# A minibinder against a Myxococcota dienelactone hydrolase

The site poses a problem of mixed chemistry: aromatic and aliphatic side chains lie among charged residues and loops with exposed backbone. A binder has to cover the greasy surface without stranding polar groups. The target is a dienelactone hydrolase family protein from Myxococcota, possibly a single domain of it, and the binder is a 63-residue minibinder. All structures and outcomes here are computed, and none comes from experiment.

Target sequence: MTTKVTFSTKAGGTIEGALCEPPGAGVTGALVVVHEWHGLNEVMKLHCERFAQAGFLALVPDLFHGKVAKDDDEAAKLLGTFDFQKAVGEIGETVAYLRSHPRCNGRVAVTGFCLGGALTLAAARYIPALAAAVPFYGLPRFPSDEFTNVKAPICGHYARVDDWANPSVAEEIQRKVRAGGGQMDLYIYDAGHAFMRSTDSSRYEPKSAELAWQRTVDFLQRHIG

Starting binder: MEKRILFVFPIPRRRLPGGIVRVMFIFFVENEDGSTTNYIVESKINPSDLDIDKISEKFLKEI

The predicted pose of the binder on its target:
Amino acid sequence: MTTKVTFSTKAGGTIEGALCEPPGAGVTGALVVVHEWHGLNEVMKLHCERFAQAGFLALVPDLFHGKVAKDDDEAAKLLGTFDFQKAVGEIGETVAYLRSHPRCNGRVAVTGFCLGGALTLAAARYIPALAAAVPFYGLPRFPSDEFTNVKAPICGHYARVDDWANPSVAEEIQRKVRAGGGQMDLYIYDAGHAFMRSTDSSRYEPKSAELAWQRTVDFLQRHIG
Amino acid sequence: MEKRILFVFPIPRRRLPGGIVRVMFIFFVENEDGSTTNYIVESKINPSDLDIDKISEKFLKEI
């Protein structure tokens, strides 16, 4: 079940989000789940709930601040005024919130899809003390040399047929992470962009999605469990 | 610091005659002073020529 939460930032603003608590009363690893370009919509709440059922304290921060696109035209409009750097800062504030949460064991990871996948890699580079990162089919475009400085373990999921998040760019990022002594697992699926989007039959590829899910849960159990 | 592209989002808008596609690109740019600017650029692209890295390099030189 998803509950709405609101928490304060250092700058005096607020962040809203969807919080999904795992069953039981125990302390667990926590996970920031970064939404796609449509905002905090139904599929993002489904992902959040699925992570909670897998045993993680999961939170989707609302990076569109109350706006949800009903179609791609609205999403493009929202994206036109979206502040990528501010969003990375808000993800950092969300990590801090979860780290201090009574049900968090102190280890916080970031995951995300499409736009959120790019933000997840940016978070791995710029947010200190991140325990792990799991990007799905998203790539930032800042120089790949920046990834020689990333020590958080990364588990990346990319689609072979994806001109937006080209797997060859993900492979270059993996090389740079490894050159800096970090760890990055990289999986490339026979699928298209957004193959995890279970609410969109034109994008969803269930075989790849289930395999990527199993790999993600296993990875998160090792690094934040 | 130099300008750099943080992220690029290509949005195919409409298929045109001759197999050409009108694509809207949103470039997320970090400026020299650390501020950010988003640029929205539409282009008519042959799908066989779609190369995000090349398009981004060309755009960055233009701004």

Every mutation is in the binder, and each mutant is built on and compared with the running best, initially the starting design.

## The third strand and the hydrophobic patch

The first mutant is p.Asn38Gln. On the binder's third strand, Asn38 rests against target Gly80 and hydrogen-bonds to the backbone of Gly80 and Phe82. Per the model, the mutation probably lowers affinity. Glutamine keeps both bonds but loses the packing, and the pose shifts, suggesting that the longer amide fits only by displacing the binder.

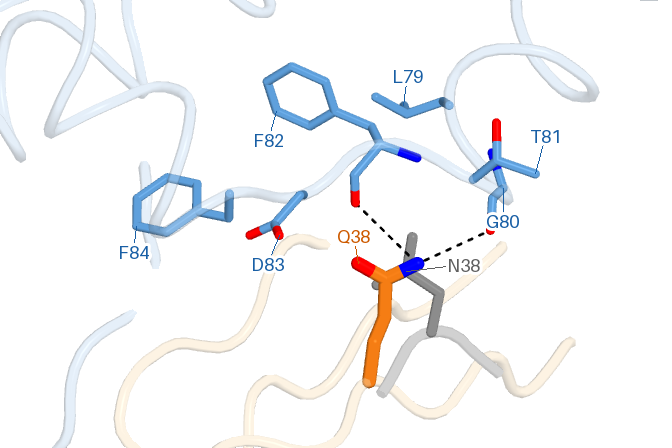
p.Asn38Gln beside target Gly80 and Phe82, with the old side chain gray, the new one orange and target residues blue. In every panel, a dashed line is a polar contact in that particular model; some don't hold up in repeat predictions, and the text doesn't count them.

Next, p.Phe7Val/p.Asn38Ile changes that asparagine along with first-strand Phe7, which lies against target Phe84, Leu115, Ala118 and Leu139. The predicted annotation is strongly affinity-reducing. Val7 reaches only Phe84, and Ile38 touches Gly80 but has no side-chain group for hydrogen bonding. Either loss could be responsible.

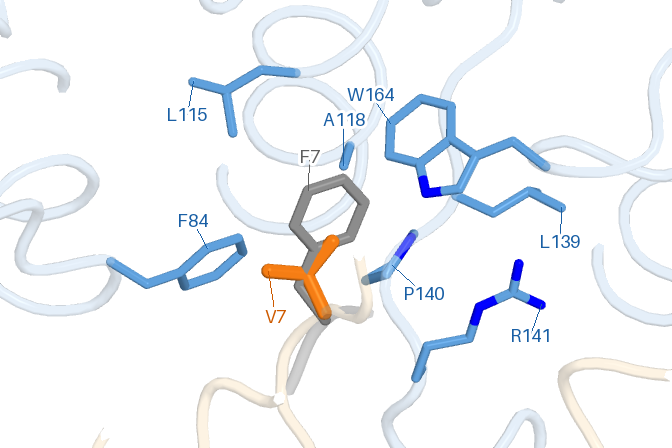
p.Phe7Val among target Phe84, Leu115, Ala118 and Leu139.

In p.Arg4Gln/p.Leu50His, first-strand Arg4 starts with a hydrogen bond to target Tyr126 and a salt bridge to Glu146, while Leu50, in a binder loop, only grazes target Asp163. Honestly, the modelled mutant looks like a step backward. Gln4 finds no stable partner and His50 remains peripheral, so the lost charge pair is the likelier cause.

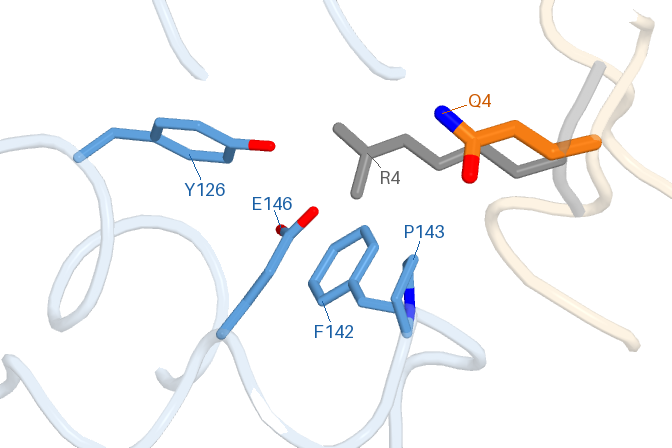
p.Arg4Gln near target Tyr126 and Glu146.

The mutation p.Phe7Tyr adds a hydroxyl to the ring that contacts target Phe84, Leu115, Ala118 and Leu139. The complex is predicted to form more readily, and this becomes the running best. Tyrosine keeps the same partners and shows no new hydrogen bond, so the contacts leave the gain unexplained.

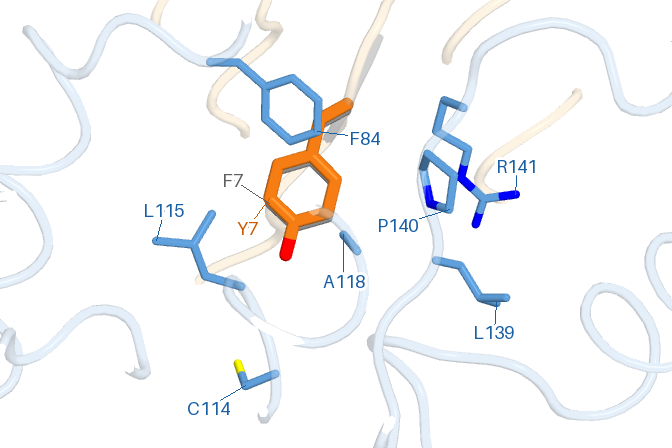
p.Phe7Tyr with target Phe84, Leu115, Ala118 and Leu139.

With p.Tyr7His, a different ring faces that same patch. Per the model, affinity probably falls sharply. His7 retains only target Phe84, and the backbone bond from binder Ile5 to target Phe142 disappears. Imidazole seems too small and polar to fill this space.

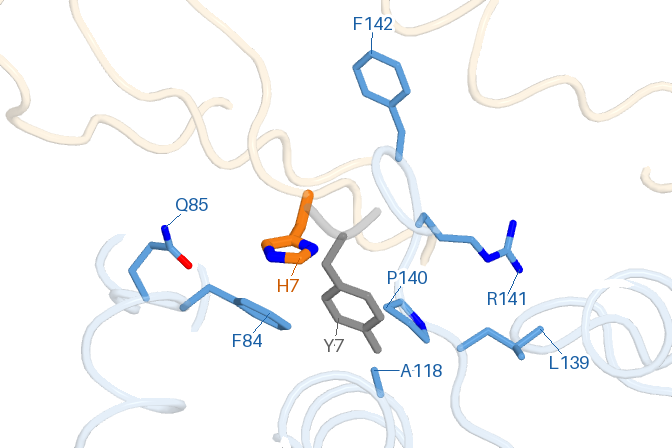
p.Tyr7His near target Phe84, Ala118 and Leu139.

## The strand edges and their flanks

The mutant p.Leu6Ile/p.Asn38Gly alters two backbone-binding positions. Binder Leu6 contacts target Phe84 and pairs its main chain with Arg141, while Asn38 now bonds to the backbone of target Leu79, Gly80 and Phe82. The computed annotation is strongly affinity-reducing. Both replacements make only glancing contact, and binder Arg4 and Ile5 lose their polar links. Branching at position 6 may disturb the strand pairing, but removing the amide could matter as much.

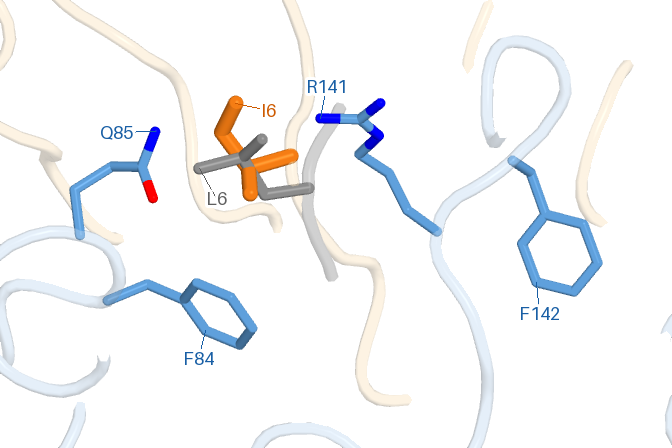
p.Leu6Ile beside target Phe84, Gln85 and Arg141.

In p.Ile40Lys, a charge replaces a third-strand residue that just brushes target Gly80. The prediction looks like a wash, and the mutation is not kept. Lysine is equally distant, presumably leaving its charge in solvent.

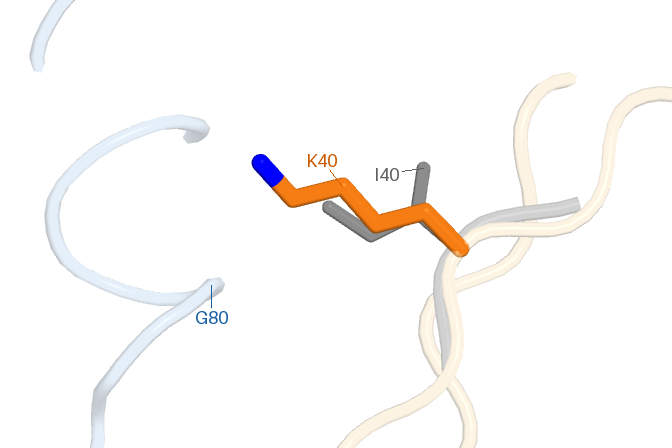
p.Ile40Lys near target Gly80.

The pair p.Arg4Gly/p.Leu50Phe replaces the arginine bound to target Tyr126 and Glu146 and the leucine now resting on target Asp163. The complex is predicted to form far less readily. Gly4 holds nothing and Phe50 hardly reaches Asp163. Glycine may loosen the strand as well as delete the salt bridge, though its effect is not isolated.

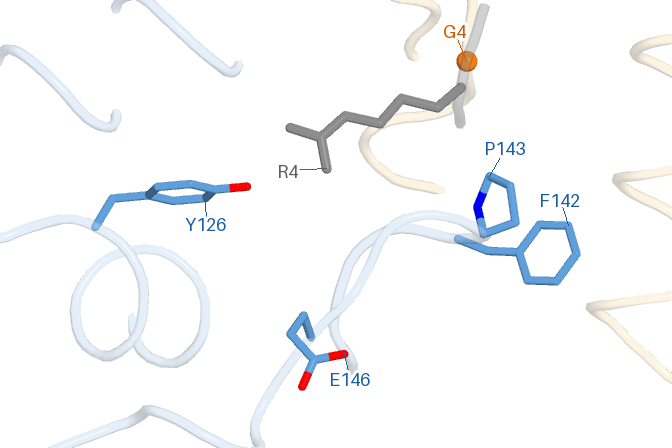
p.Arg4Gly near target Tyr126 and Glu146.

Both mutations in p.Thr36Gln/p.Glu42Lys sit on the third strand, where Thr36 touches target Gln85 and Glu42 has no lasting partner. Per the model, affinity probably stays about the same, so the running best stands. Gln36 bonds to the backbone of target Phe82, Phe84 and Gln85, while Lys42 remains free. The new bonds may merely replace bonds to water.

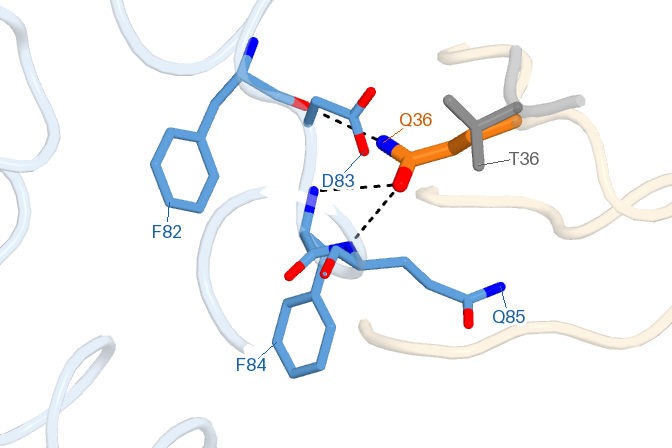
p.Thr36Gln beside target Phe82, Asp83, Phe84 and Gln85.

## The hydrophobic face of the sheet

On the second strand, p.Ile26Thr/p.Phe28Trp replaces Ile26, which covers target Leu79 and Gly80, and Phe28, which covers Leu79, Phe82 and Phe84. The predicted annotation is strongly affinity-reducing. The mutant cannot be placed reliably, so its contacts are unknown. Added polarity at 26 or crowding at 28 could explain this.

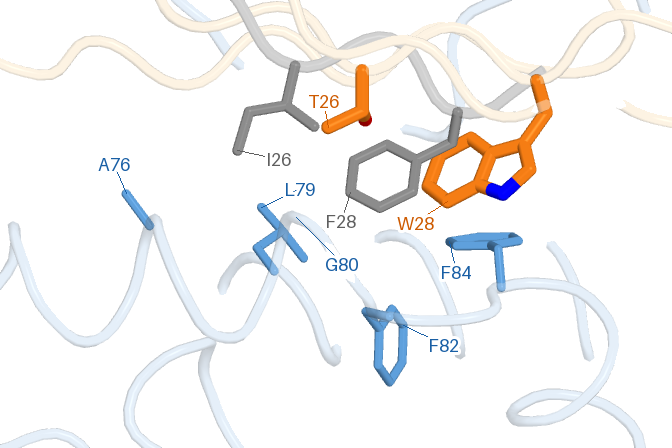
p.Ile26Thr/p.Phe28Trp with target Leu79, Gly80, Phe82 and Phe84.

In p.Phe9His/p.Ile52Met, first-strand Phe9 starts against target Trp37, Leu79, Cys114 and Trp164, and Ile52, on the binder's helix, against target Arg141. The modelled mutant looks like an improvement, and both mutations join the running best. His9 keeps all but Cys114, Met52 still meets Arg141, and binder Tyr7 trades target Leu139 for Trp164. These small rearrangements do not show which mutation helps.

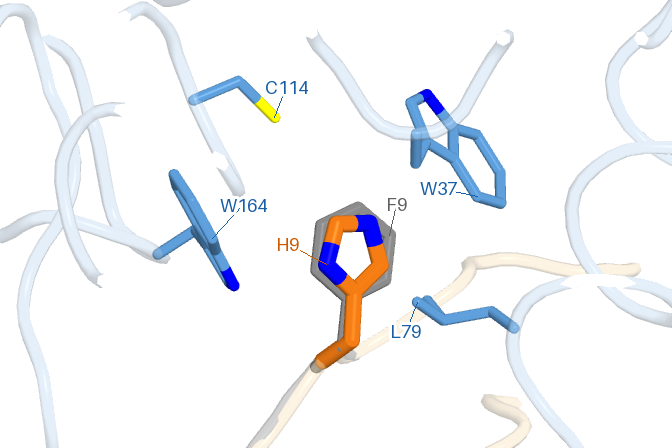
p.Phe9His among target Trp37, Leu79, Cys114 and Trp164.

The mutant p.Tyr7Asp/p.Phe28Met exchanges two rings that share target Phe84. Tyr7 also contacts Leu115, Ala118 and Trp164, and Phe28 contacts Leu79 and Phe82. The complex is expected to form far less readily. No dependable pose emerges. Burying a carboxylate in a hydrophobic patch is a plausible cause, although losing the second ring may contribute.

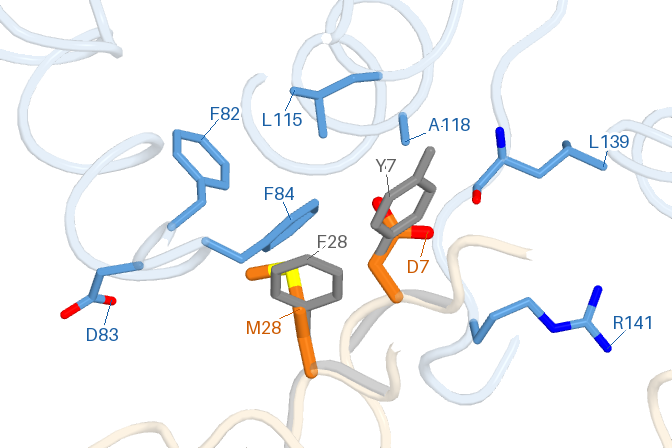
p.Tyr7Asp/p.Phe28Met laid onto the earlier design's pose, near target Phe82, Phe84, Leu115 and Ala118.

With p.Leu6Tyr/p.Met52Leu, the changes fall on the leucine that meets target Phe84 and the Arg141 backbone, and on the methionine lying against Arg141. Per the model, affinity probably drops. Tyr6 adds target Gln85 and Phe142, but Leu52 largely disengages and the bond from binder Ile5 to target Phe142 is lost. The ring may gain packing at the expense of strand pairing.

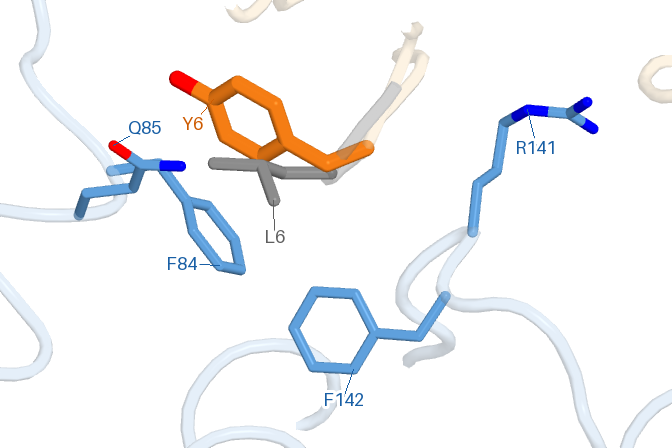
p.Leu6Tyr with target Phe84, Gln85, Arg141 and Phe142.

The pair p.Leu6Phe/p.Asn38Thr changes the same leucine and the asparagine bonded to the backbone of target Gly80 and Phe82. The computed annotation is strongly affinity-reducing. Phe6 keeps its main-chain bond and adds target Gln85 and Phe142, whereas Thr38 merely touches Gly80. The missing amide bonds are the more evident suspect.

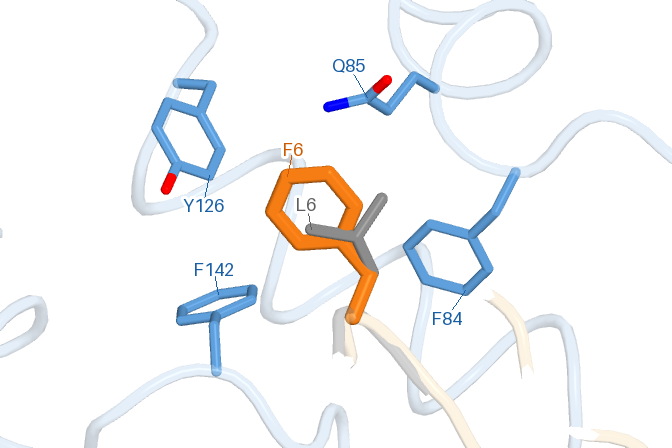
p.Leu6Phe with target Phe84, Gln85 and Phe142.

## Around the target's tryptophans

In p.His9Val/p.Ile11Phe, binder His9 starts against target Trp37, Leu79 and Trp164, and Ile11, further along the strand, against Trp37 and Ala76. Honestly, the prediction looks like a large step backward. Val9 keeps the same neighbors and Phe11 adds Leu79, so the contacts offer no explanation. Position 9 may need a flat ring, or position 11 may lack room for one.

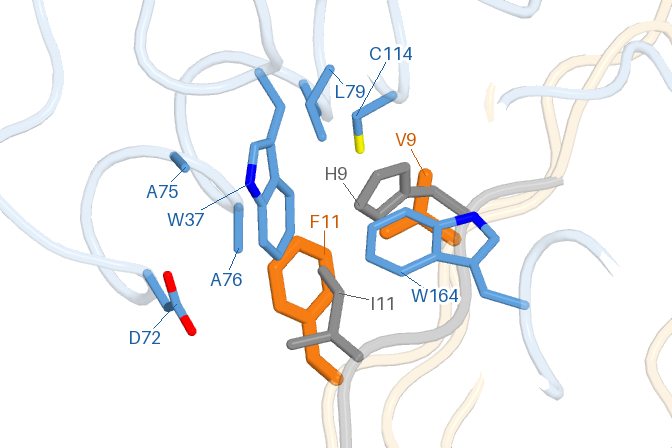
p.His9Val/p.Ile11Phe near target Trp37, Ala76, Leu79 and Trp164.

The mutant p.Glu30Gln/p.Leu50Ile neutralizes a second-strand residue hydrogen-bonded to target Gln85 and reshapes the loop residue on target Asp163. The complex is predicted to form more readily, and both mutations are carried forward. Gln30 keeps its bond, while Ile50 and binder Pro12, Val23 and Phe25 all gain contact with target Trp164. Enclosing that indole plausibly helps, though the lost charge may also count.

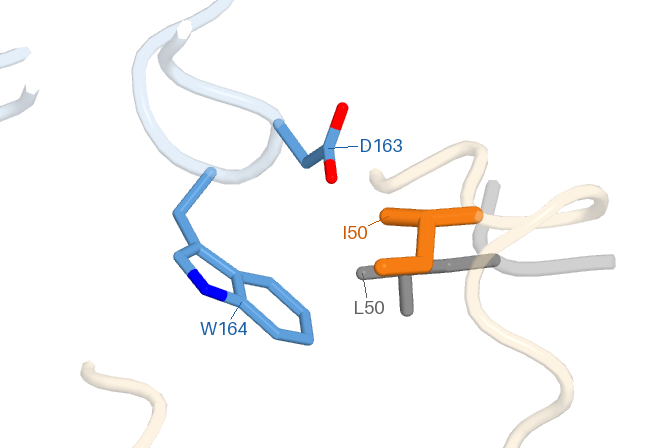
p.Leu50Ile beside target Asp163 and Trp164.

The pair p.Val23Ile/p.Asn38Gln lengthens second-strand Val23, which touches target Trp164, and Asn38, which bonds to the backbone of target Leu79, Gly80 and Phe82. Per the model, affinity probably falls steeply. Ile23 leaves Trp164, Gln38 bonds only to Gly80, and binder Arg4 and Ile5 lose their polar links as the pose moves. This echoes the shift with p.Asn38Gln alone, although Ile23 may add to it.

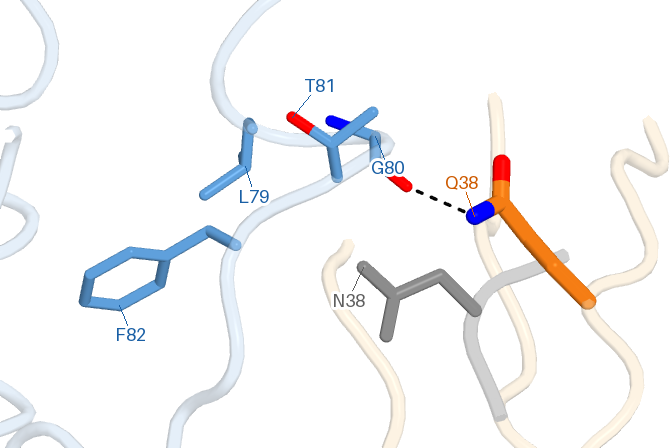
p.Asn38Gln beside target Leu79, Gly80 and Phe82.

The mutation p.Met52Ile restores the original residue where methionine now spans target Arg141 and Trp164. The predicted annotation is affinity-reducing. Ile52 reaches only Arg141, and binder Phe25 also loses Trp164. Methionine's long, unbranched chain appears better suited to bridging the two.

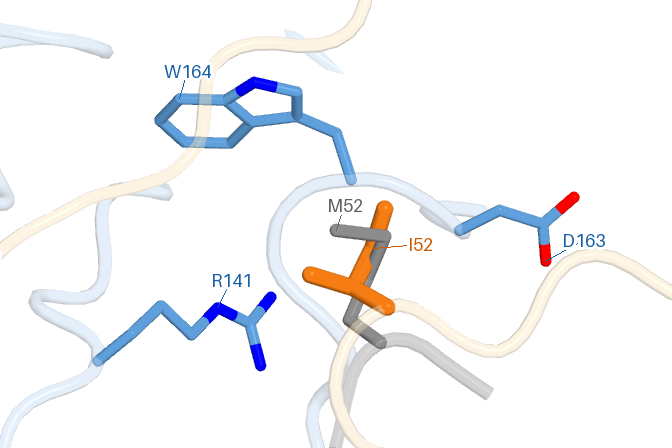
p.Met52Ile with target Arg141 and Trp164.

## What the target asks of a binder

The best design overall is p.Phe7Tyr/p.Phe9His/p.Glu30Gln/p.Leu50Ile/p.Ile52Met. It is predicted to bind far better than the starting design, with a confidently modelled interface.

Final binder: MEKRILYVHPIPRRRLPGGIVRVMFIFFVQNEDGSTTNYIVESKINPSDIDMDKISEKFLKEI

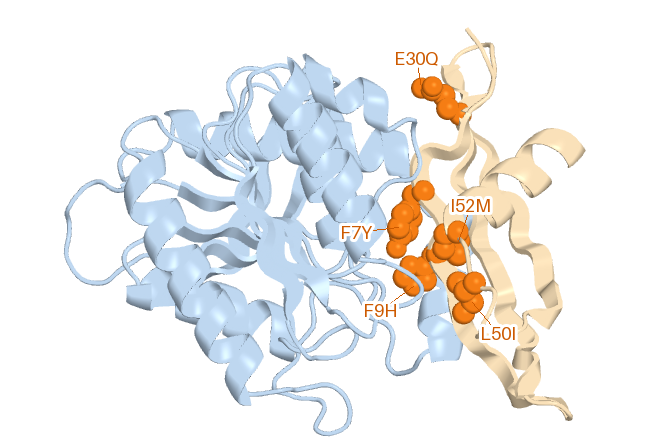
The whole final complex, with the target pale blue, the binder pale orange and side chains that differ from the start as orange spheres.

The predictions favor a large aromatic residue at binder position 7, with tyrosine the best tried, against target Phe84, Leu115 and Ala118. They favor asparagine at 38, whose short amide fits the target backbone from Leu79 to Phe82, and methionine at 52, reaching target Arg141 and Trp164.

Other preferences rest on paired mutations and are less certain. Binder Arg4 supplies a positive charge for target Glu146, and Leu6, with Ile5, maintains backbone pairing to target Arg141 and Phe142. Binder Ile26 and Phe28 give hydrophobic cover to target Leu79, His9 and Ile11 meet target Trp37, and Val23 and Ile50 help enclose target Trp164. Binder Gln30 offers a neutral hydrogen-bonding partner to target Gln85.

Binder positions 36, 40 and 42 tolerate the changes tried without predicted benefit. The predictions argue against small or charged residues at 7, any tested replacement at 38, and isoleucine or leucine at 52. More tentatively, they disfavor losing the charge at 4 or adding bulk at 6, 11 and 28, even where that bulk brings new contacts.